Shaping a minibinder for a TonB C-terminal domain

A phenylalanine lies on a strand of the TonB C-terminal domain-containing protein from Longibacter salinarum, with arginines close by. That protein is the target, and a 64-residue helical minibinder sits across this face. Every structure and outcome here is a prediction, with no binding measurements behind it.

The target sequence is: MSGMEVISHTSKYLPACFVCCVLLLGGYGAEDSLGQADPVSPERDTVVVADRPPRMIGGMKALRAQVNYPDSARRQGIEGRVFVQFIVTTEGKPVDIKVVRGLHGALDQAAINAVGKMKFDPGLLNGEPTNVVMSLPVTFELDR

The starting binder is: DFAAYLYAKVKNMSKKEAKKFFDKFGDKFQDKLEFLDEMSEEDRKIFQKDMNEFMSIMYEYLNQ

Computed backbone of the complex, before any changes:
């Protein structure tokens, strides 16, 4: 075992864990087979490092404006960071947003929702827009 | 290599120690994130690569 049967010493961190066959529970009806997925998406490899990284439009200020601090977490005094990772598509949209390290269920969902509302300039690889993994902390702070 | 550095730091830590390390390291990234748009593209590429590596290693260590 010379260590490269881990073919994927980096690719075990790749979106193979983001199996695009992970179906959302679309609130099924008994007789329907599948919910509708997004109608179009050319299958493209997703990269972890692009030549030009994606850029979040409006920066951290815009992200903070999208964050809703849930009342349940506010009343409990819960503060901290929710760390999220997602894919910025060639169209500049965030998809497959996952919580890498959570804090509290309501805060985790608020972080997903906030990132989901953001728009991005897509990353470039060899001059072409490509799907790129991006990671962000979402900070929840109460007034001191 | 940033990934190798992170692996070396956490490989002997308990999960509790690793969580503390990752939180502390997240503070350092947060400080830089406020200035991300002021960085050169080259520096931004490196910073975002490091953030992705940090997140991937944190995920692996905390979730297996």
């Amino acid at each position: 075992m010379s260590g490269m049967e881990v073919i994927s010493h980096t690719s075990k961190y790749l979106p193979a864990c983001f199996v695009c066959c992970v179906l959302l529970l679309g609130g099924y009806g008994a007789e329907d087979s599948l919910g509708q997925a997004d109608p179009v998406s050319p299958e493209r490899d997703t990269v972890v490092v692009a030549d030009r990284p994606p850029r979040m439009i409006g920066g951290m200020k815009a992200l903070r404006a999208q964050v809703n601090y849930p009342d349940s977490a506010r009343r409990q005094g819960i503060e901290g960071r929710v760390f999220v990772q997602f894919i910025v598509t060639t169209e500049g949209k965030p998809v497959d947003i996952k919580v890498v390290r959570g804090l509290h269920g309501a805060l985790d969902q608020a972080a997903i929702n906030a990132v989901g509302k953001m728009k991005f300039d897509p990353g470039l690889l060899n001059g072409e827009p490509t799907n790129v993994v991006m990671s962000l902390p979402v900070t929840f702070e109460l007034d001191r | 290599d940033f990934a190798a550095y992170l692996y070396a730091k956490v490989k002997n830590m308990s999960k509790k120690e690793a969580k503390k390390f990752f939180d502390k390291f997240g503070d350092k990234f947060q400080d830089k994130l406020e200035f991300l748009d002021e960085m050169s593209e080259e520096d931004r590429k490196i910073f975002q690569k490091d953030m992705n590596e940090f997140m991937s290693i944190m995920y692996e260590y905390l979730n297996q």

Each trial mutates the parent sequence, meaning the best binder so far. Residues belong to the binder unless marked as the target's.

What does Q30E do in helix 2, where the glutamine hydrogen-bonds to target T139? The score is essentially unchanged, and the parent sequence stays. E30 keeps that bond, meets target M60 and forms salt bridges with target R64 and R81. Meanwhile N52 loses some contact with target V133 and S135, which may offset the gain.

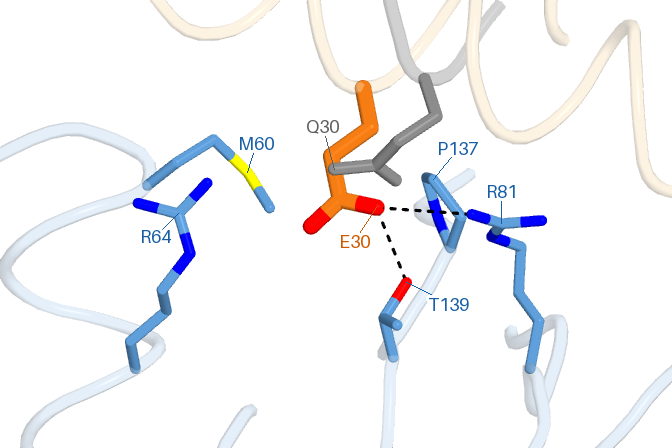
Q30E near target R64, R81 and T139, with the old side chain gray, the new one orange and target residues blue. Here and below, any dashes link polar atoms that lie close in one sampled model; the text follows the consensus of the predictions, so the two can differ.

How do Q30R, E34K and Y59E fare together? Q30 bonds to target T139, E34 touches target M60 and pairs with target R64, and Y59, in helix 3, rests against target K98 and V100. The calculation strongly disfavors the variant and cannot place it reliably. New positive charges facing target arginines could be responsible, as could the lost aromatic ring.

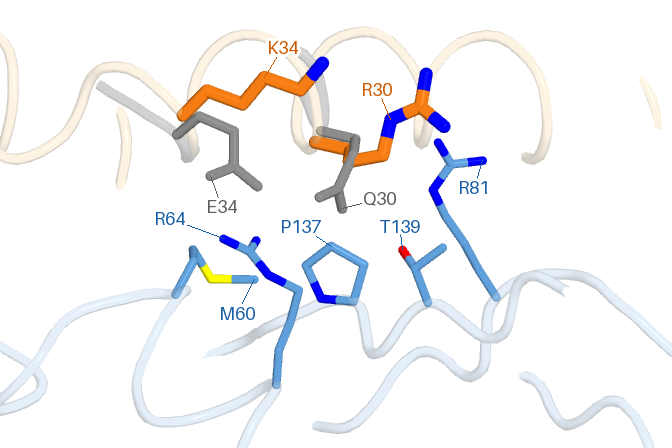
Q30R and E34K, overlaid on the parent's pose, near target M60, R64 and R81.

What follows from D23E and D37N in helix 2, where D23 pairs with target R101 and D37 grazes target R55 and G59? The calculation has no real preference, so neither is kept. E23 preserves the salt bridge and N37 stays marginal, suggesting that these conservative mutations leave the interface much as it was.

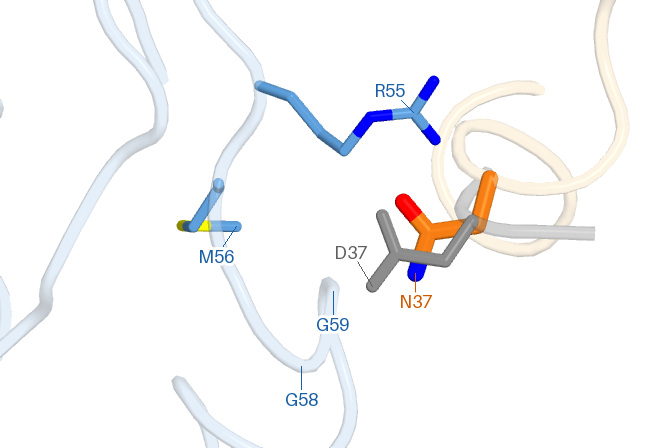
D37N beside target R55, M56, G58 and G59.

What if Q30E is combined with M55A? Q30 bonds to target T139, while M55 lies in helix 3 against target F83, S135 and L136. This variant is superior by the score and becomes the parent sequence. E30 pairs with target R81, A55 retains contact with target F83, and R44 and N63 gain hydrogen bonds to the target backbone. Since Q30E alone is neutral, M55A probably makes the difference, at least alongside E30. A smaller side chain may let the helix settle closer to the strands.

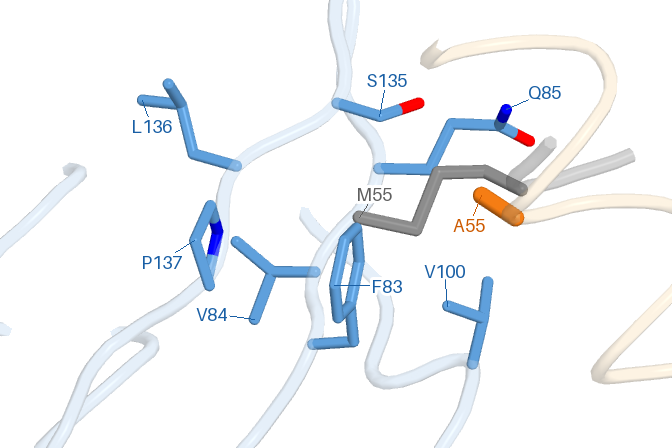
M55A among target F83, Q85, V100, S135 and L136.

How does the binder take Y7K, K15Y and Q48E? Y7 in helix 1 only brushes target L14, K15 in helix 2 has no lasting partner, and Q48 in helix 3 leans on target P53. The set is computed to be unfavorable and is dropped. E48 still meets target P53, and K7 and Y15 make no stable contact, but R44 and N63 lose the backbone bonds just gained. The contacts do not identify the responsible mutation.

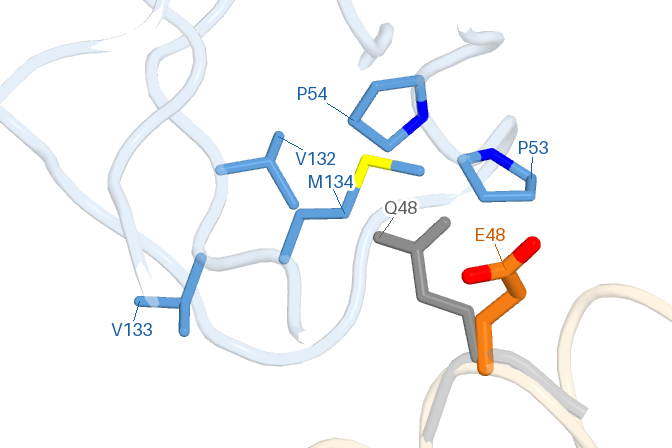
Q48E beside target P53, P54 and V133.

What about K19R with N52S? K19 in helix 2 skims target R101, while N52 in helix 3 hydrogen-bonds to the backbone of target V48, V133 and S135, and to the S135 side chain. The pair is inferior by the score. R19 puts positive charge near target R101, and S52 makes only faint contact, apparently too short to span the network. Either could cause the decline.

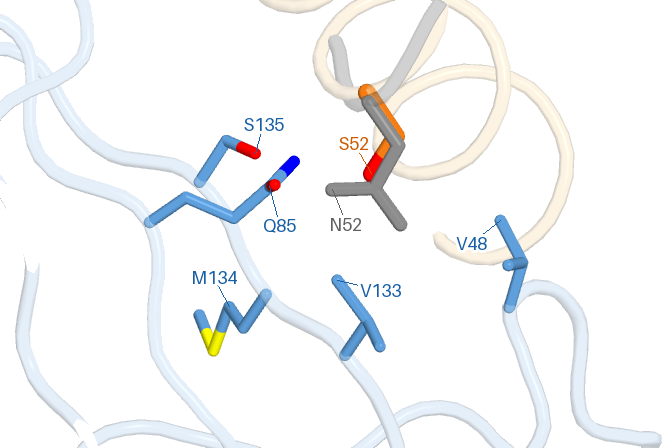
N52S near target V48, V133 and S135.

Where do E34R, Q48R and N52H lead? E34 pairs with target R64, Q48 touches target P53, and N52 holds its backbone bonds. They are computed to be highly unfavorable, with no dependable binding arrangement. Charge reversal opposite target R64 and crowding at positions 48 and 52 are plausible causes that this trial cannot separate.

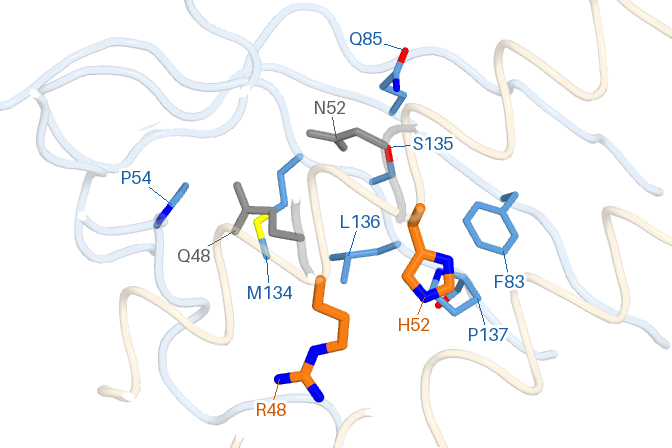
N52H and Q48R, overlaid on the parent's pose, near target P54, M134 and S135.

What comes of L33F, F54Y and Y61K? L33 in helix 2 contacts target M60 and P137. In helix 3, F54 meets target F83 and Y61 has no regular partner. The calculation favors the trio, and all three enter the parent sequence. F33 now also reaches target F83 and L136, Y54 stays against target F83, and K61 remains free. Fuller coverage of the hydrophobic patch is a reasonable explanation, although no mutation is tested alone.

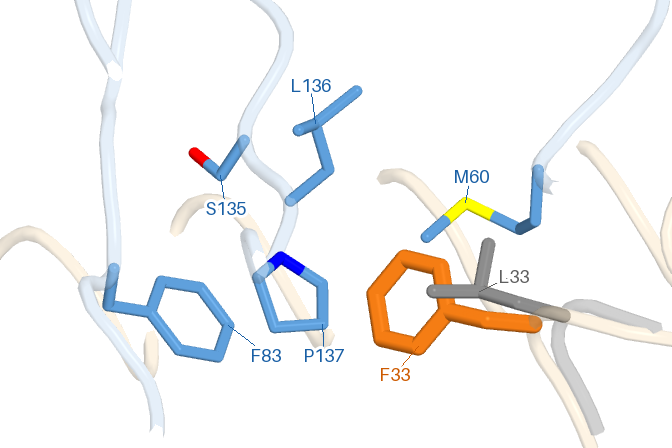
L33F among target M60, F83, L136 and P137.

What is the effect of Y59K alone, replacing a ring that rests on target V100? The variant is far inferior by the score, and its position on the target becomes uncertain. Lysine probably covers the valine poorly, and it brings positive charge toward target K98 and R101. A need for the ring would also fit the earlier variant containing Y59E.

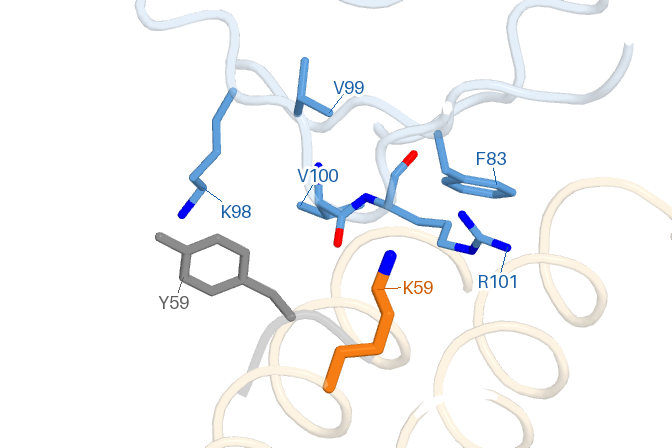
Y59K, overlaid on the parent's pose, near target K98, V100 and R101.

And A55K, where the alanine sits against target F83? The calculation heavily disfavors it and yields no trustworthy complex. Methionine is accommodated here in the starting binder, so length alone is an unlikely explanation. Burying a charge against a nonpolar surface is the likelier cost.

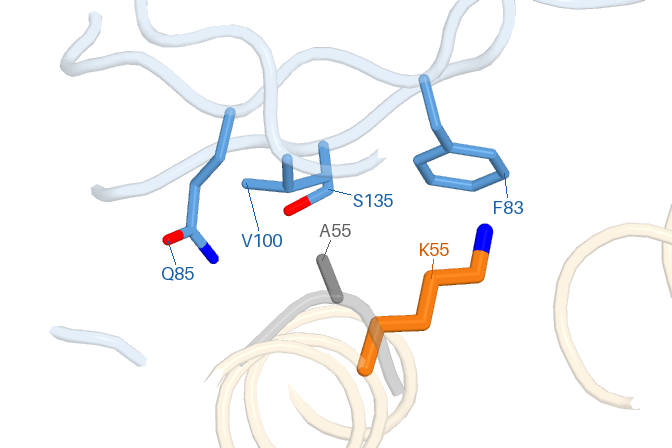
A55K, overlaid on the parent's pose, near target F83, Q85 and V100.

What happens with G26E, at a helix 2 glycine that scarcely reaches target R81? The mutation is computed to be favorable and joins the parent sequence. E26 forms salt bridges with target R81 and R101 and lies against target F83. D23 also pairs with target R81, and A55 gains contact with target Q85 and V100. The acid seems to fill a vacancy between positive charges, and replacing glycine may steady the helix.

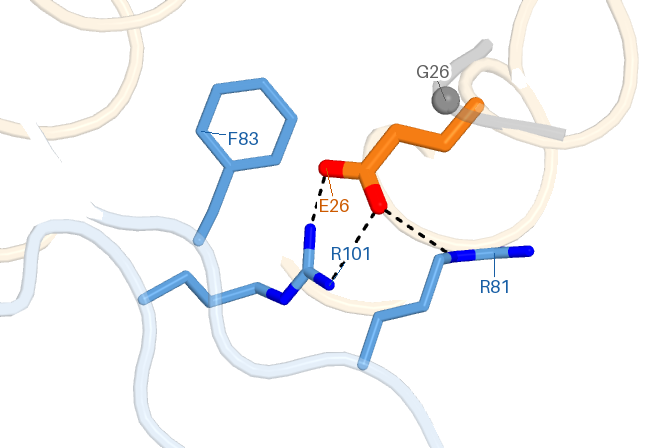
G26E with target R81, F83 and R101.

Does E34D matter, given that E34 touches target M60 and pairs with target R64? The score is about level, so glutamate stays. D34 keeps the salt bridge but loses the methionine contact, which suggests that charge counts for more than length here.

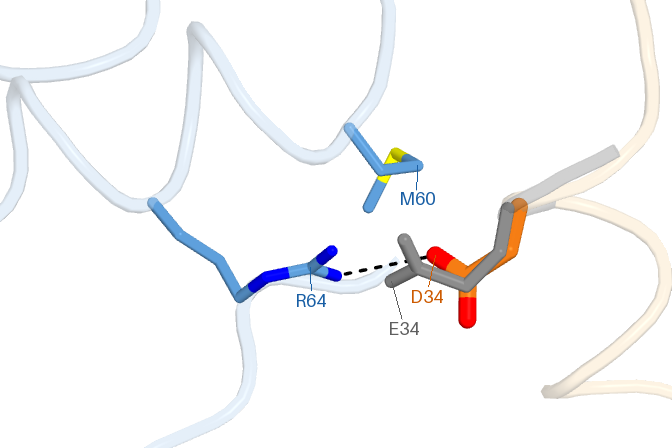
E34D beside target M60 and R64.

How do R44Y, M58L and Y59K act together in helix 3? R44 bonds to the backbone of target P53 and P54, M58 contacts target F83, V100 and R101, and Y59 covers target V100. The result is greatly inferior by the score, with no credible docked structure. Y59K does similar damage alone, so little can be inferred about the other two.

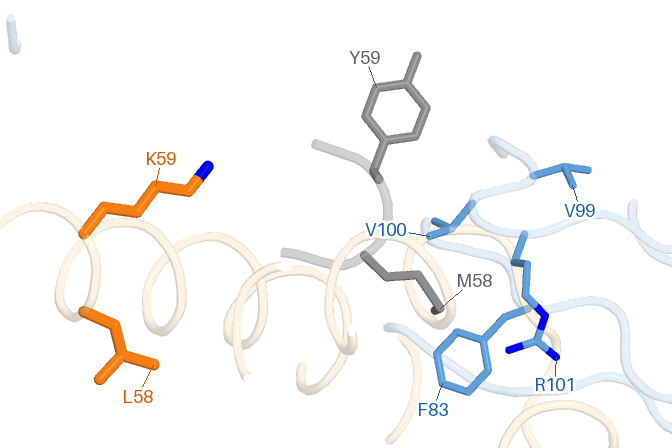
M58L and Y59K, overlaid on the parent's pose, near target F83, V100 and R101.

What does K49I bring to helix 3, where the lysine lies along target V49? The calculation disfavors it. I49 touches the same valine, and R44 now sits near the like charge of target R55. That also occurs with the neutral E34D, so the contacts leave this result unexplained.

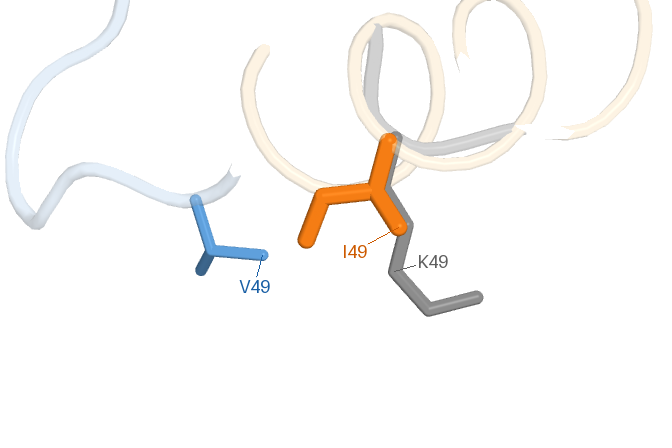
K49I beside target V49, with the old binder overlaid on the new pose.

What of N52D, at the asparagine bonded to target V48, V133 and S135? It is computed to be very unfavorable. D52 keeps its bonds to target S135 but loses those to target V48 and V133. Aspartate has almost the same shape yet lacks the amide's hydrogen-bond donor, which backbone carbonyls would need. A requirement for an amide of this size also fits the serine and histidine variants.

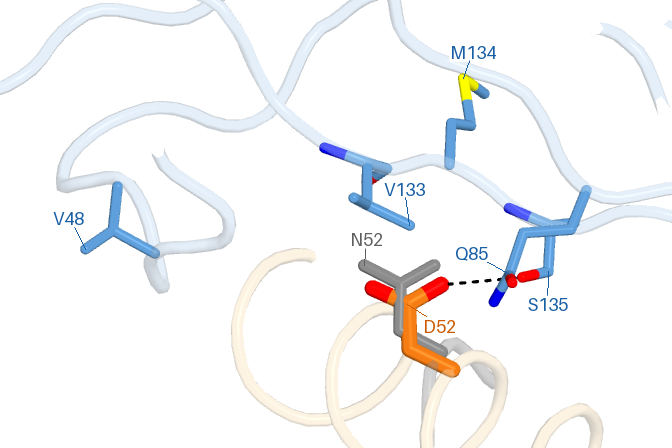
N52D near target V48, V133 and S135.

How do L36A and M58L compare with the parent sequence? L36 in helix 2 has no persistent target contact, while M58 spans target F83, V100 and R101. The pair is inferior by the score. L58 no longer reaches target V100, and A36 still has no partner. Leucine may fit less well than flexible methionine, or alanine may weaken the binder's own packing.

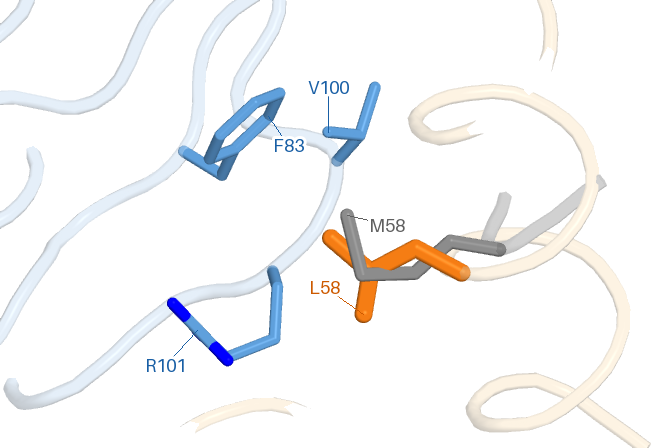
M58L beside target F83, V100 and R101.

What results from A55P, with the alanine now nestled against target F83, Q85 and V100? The calculation disfavors it by a wide margin and finds no convincing placement. Proline is small and uncharged, but it lacks a backbone NH and probably distorts helix 3 where it meets the strands.

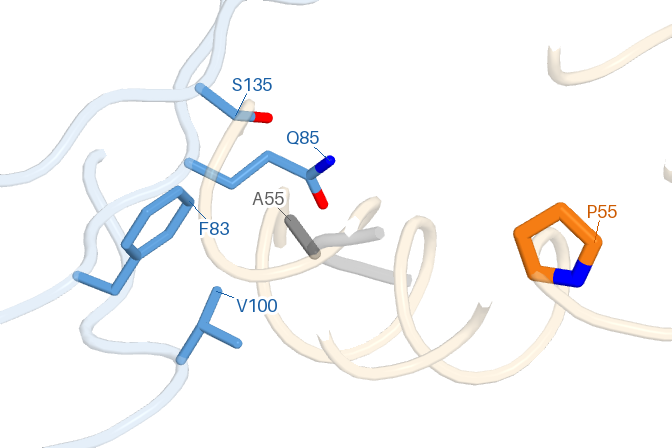
A55P, overlaid on the parent's pose, near target F83, Q85 and V100.

The best design overall carries G26E, Q30E, L33F, F54Y, M55A and Y61K. It is far superior to the starting binder by the score, and its interface is predicted with confidence.

Its sequence is: DFAAYLYAKVKNMSKKEAKKFFDKFEDKFEDKFEFLDEMSEEDRKIFQKDMNEYASIMYEKLNQ

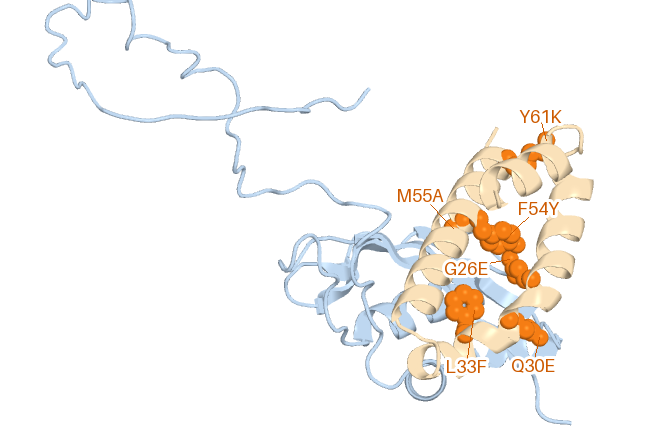
The final complex, with the target pale blue, the binder pale orange and the mutated side chains as orange spheres.

The predictions favor a binder that covers the target's nonpolar patch and meets the surrounding arginines with acids. Glutamate at 26 serves target R81 and R101, supported by acids at 23, 27 and 30, while either acid at 34 suits target R64. Alanine at 55 and tyrosine at 59 appear to suit the surface around target F83 and V100. Phenylalanine at 33, tyrosine at 54 and methionine at 58 complete the packing, though the evidence for them comes from combined mutations. Asparagine at 52 is preferred for bonding to the target backbone, and lysine at 49 over isoleucine. The predictions argue against lysine or proline at 55, a charged replacement at 59, loss of the amide at 52 and, less certainly, positive charges facing the target's arginines.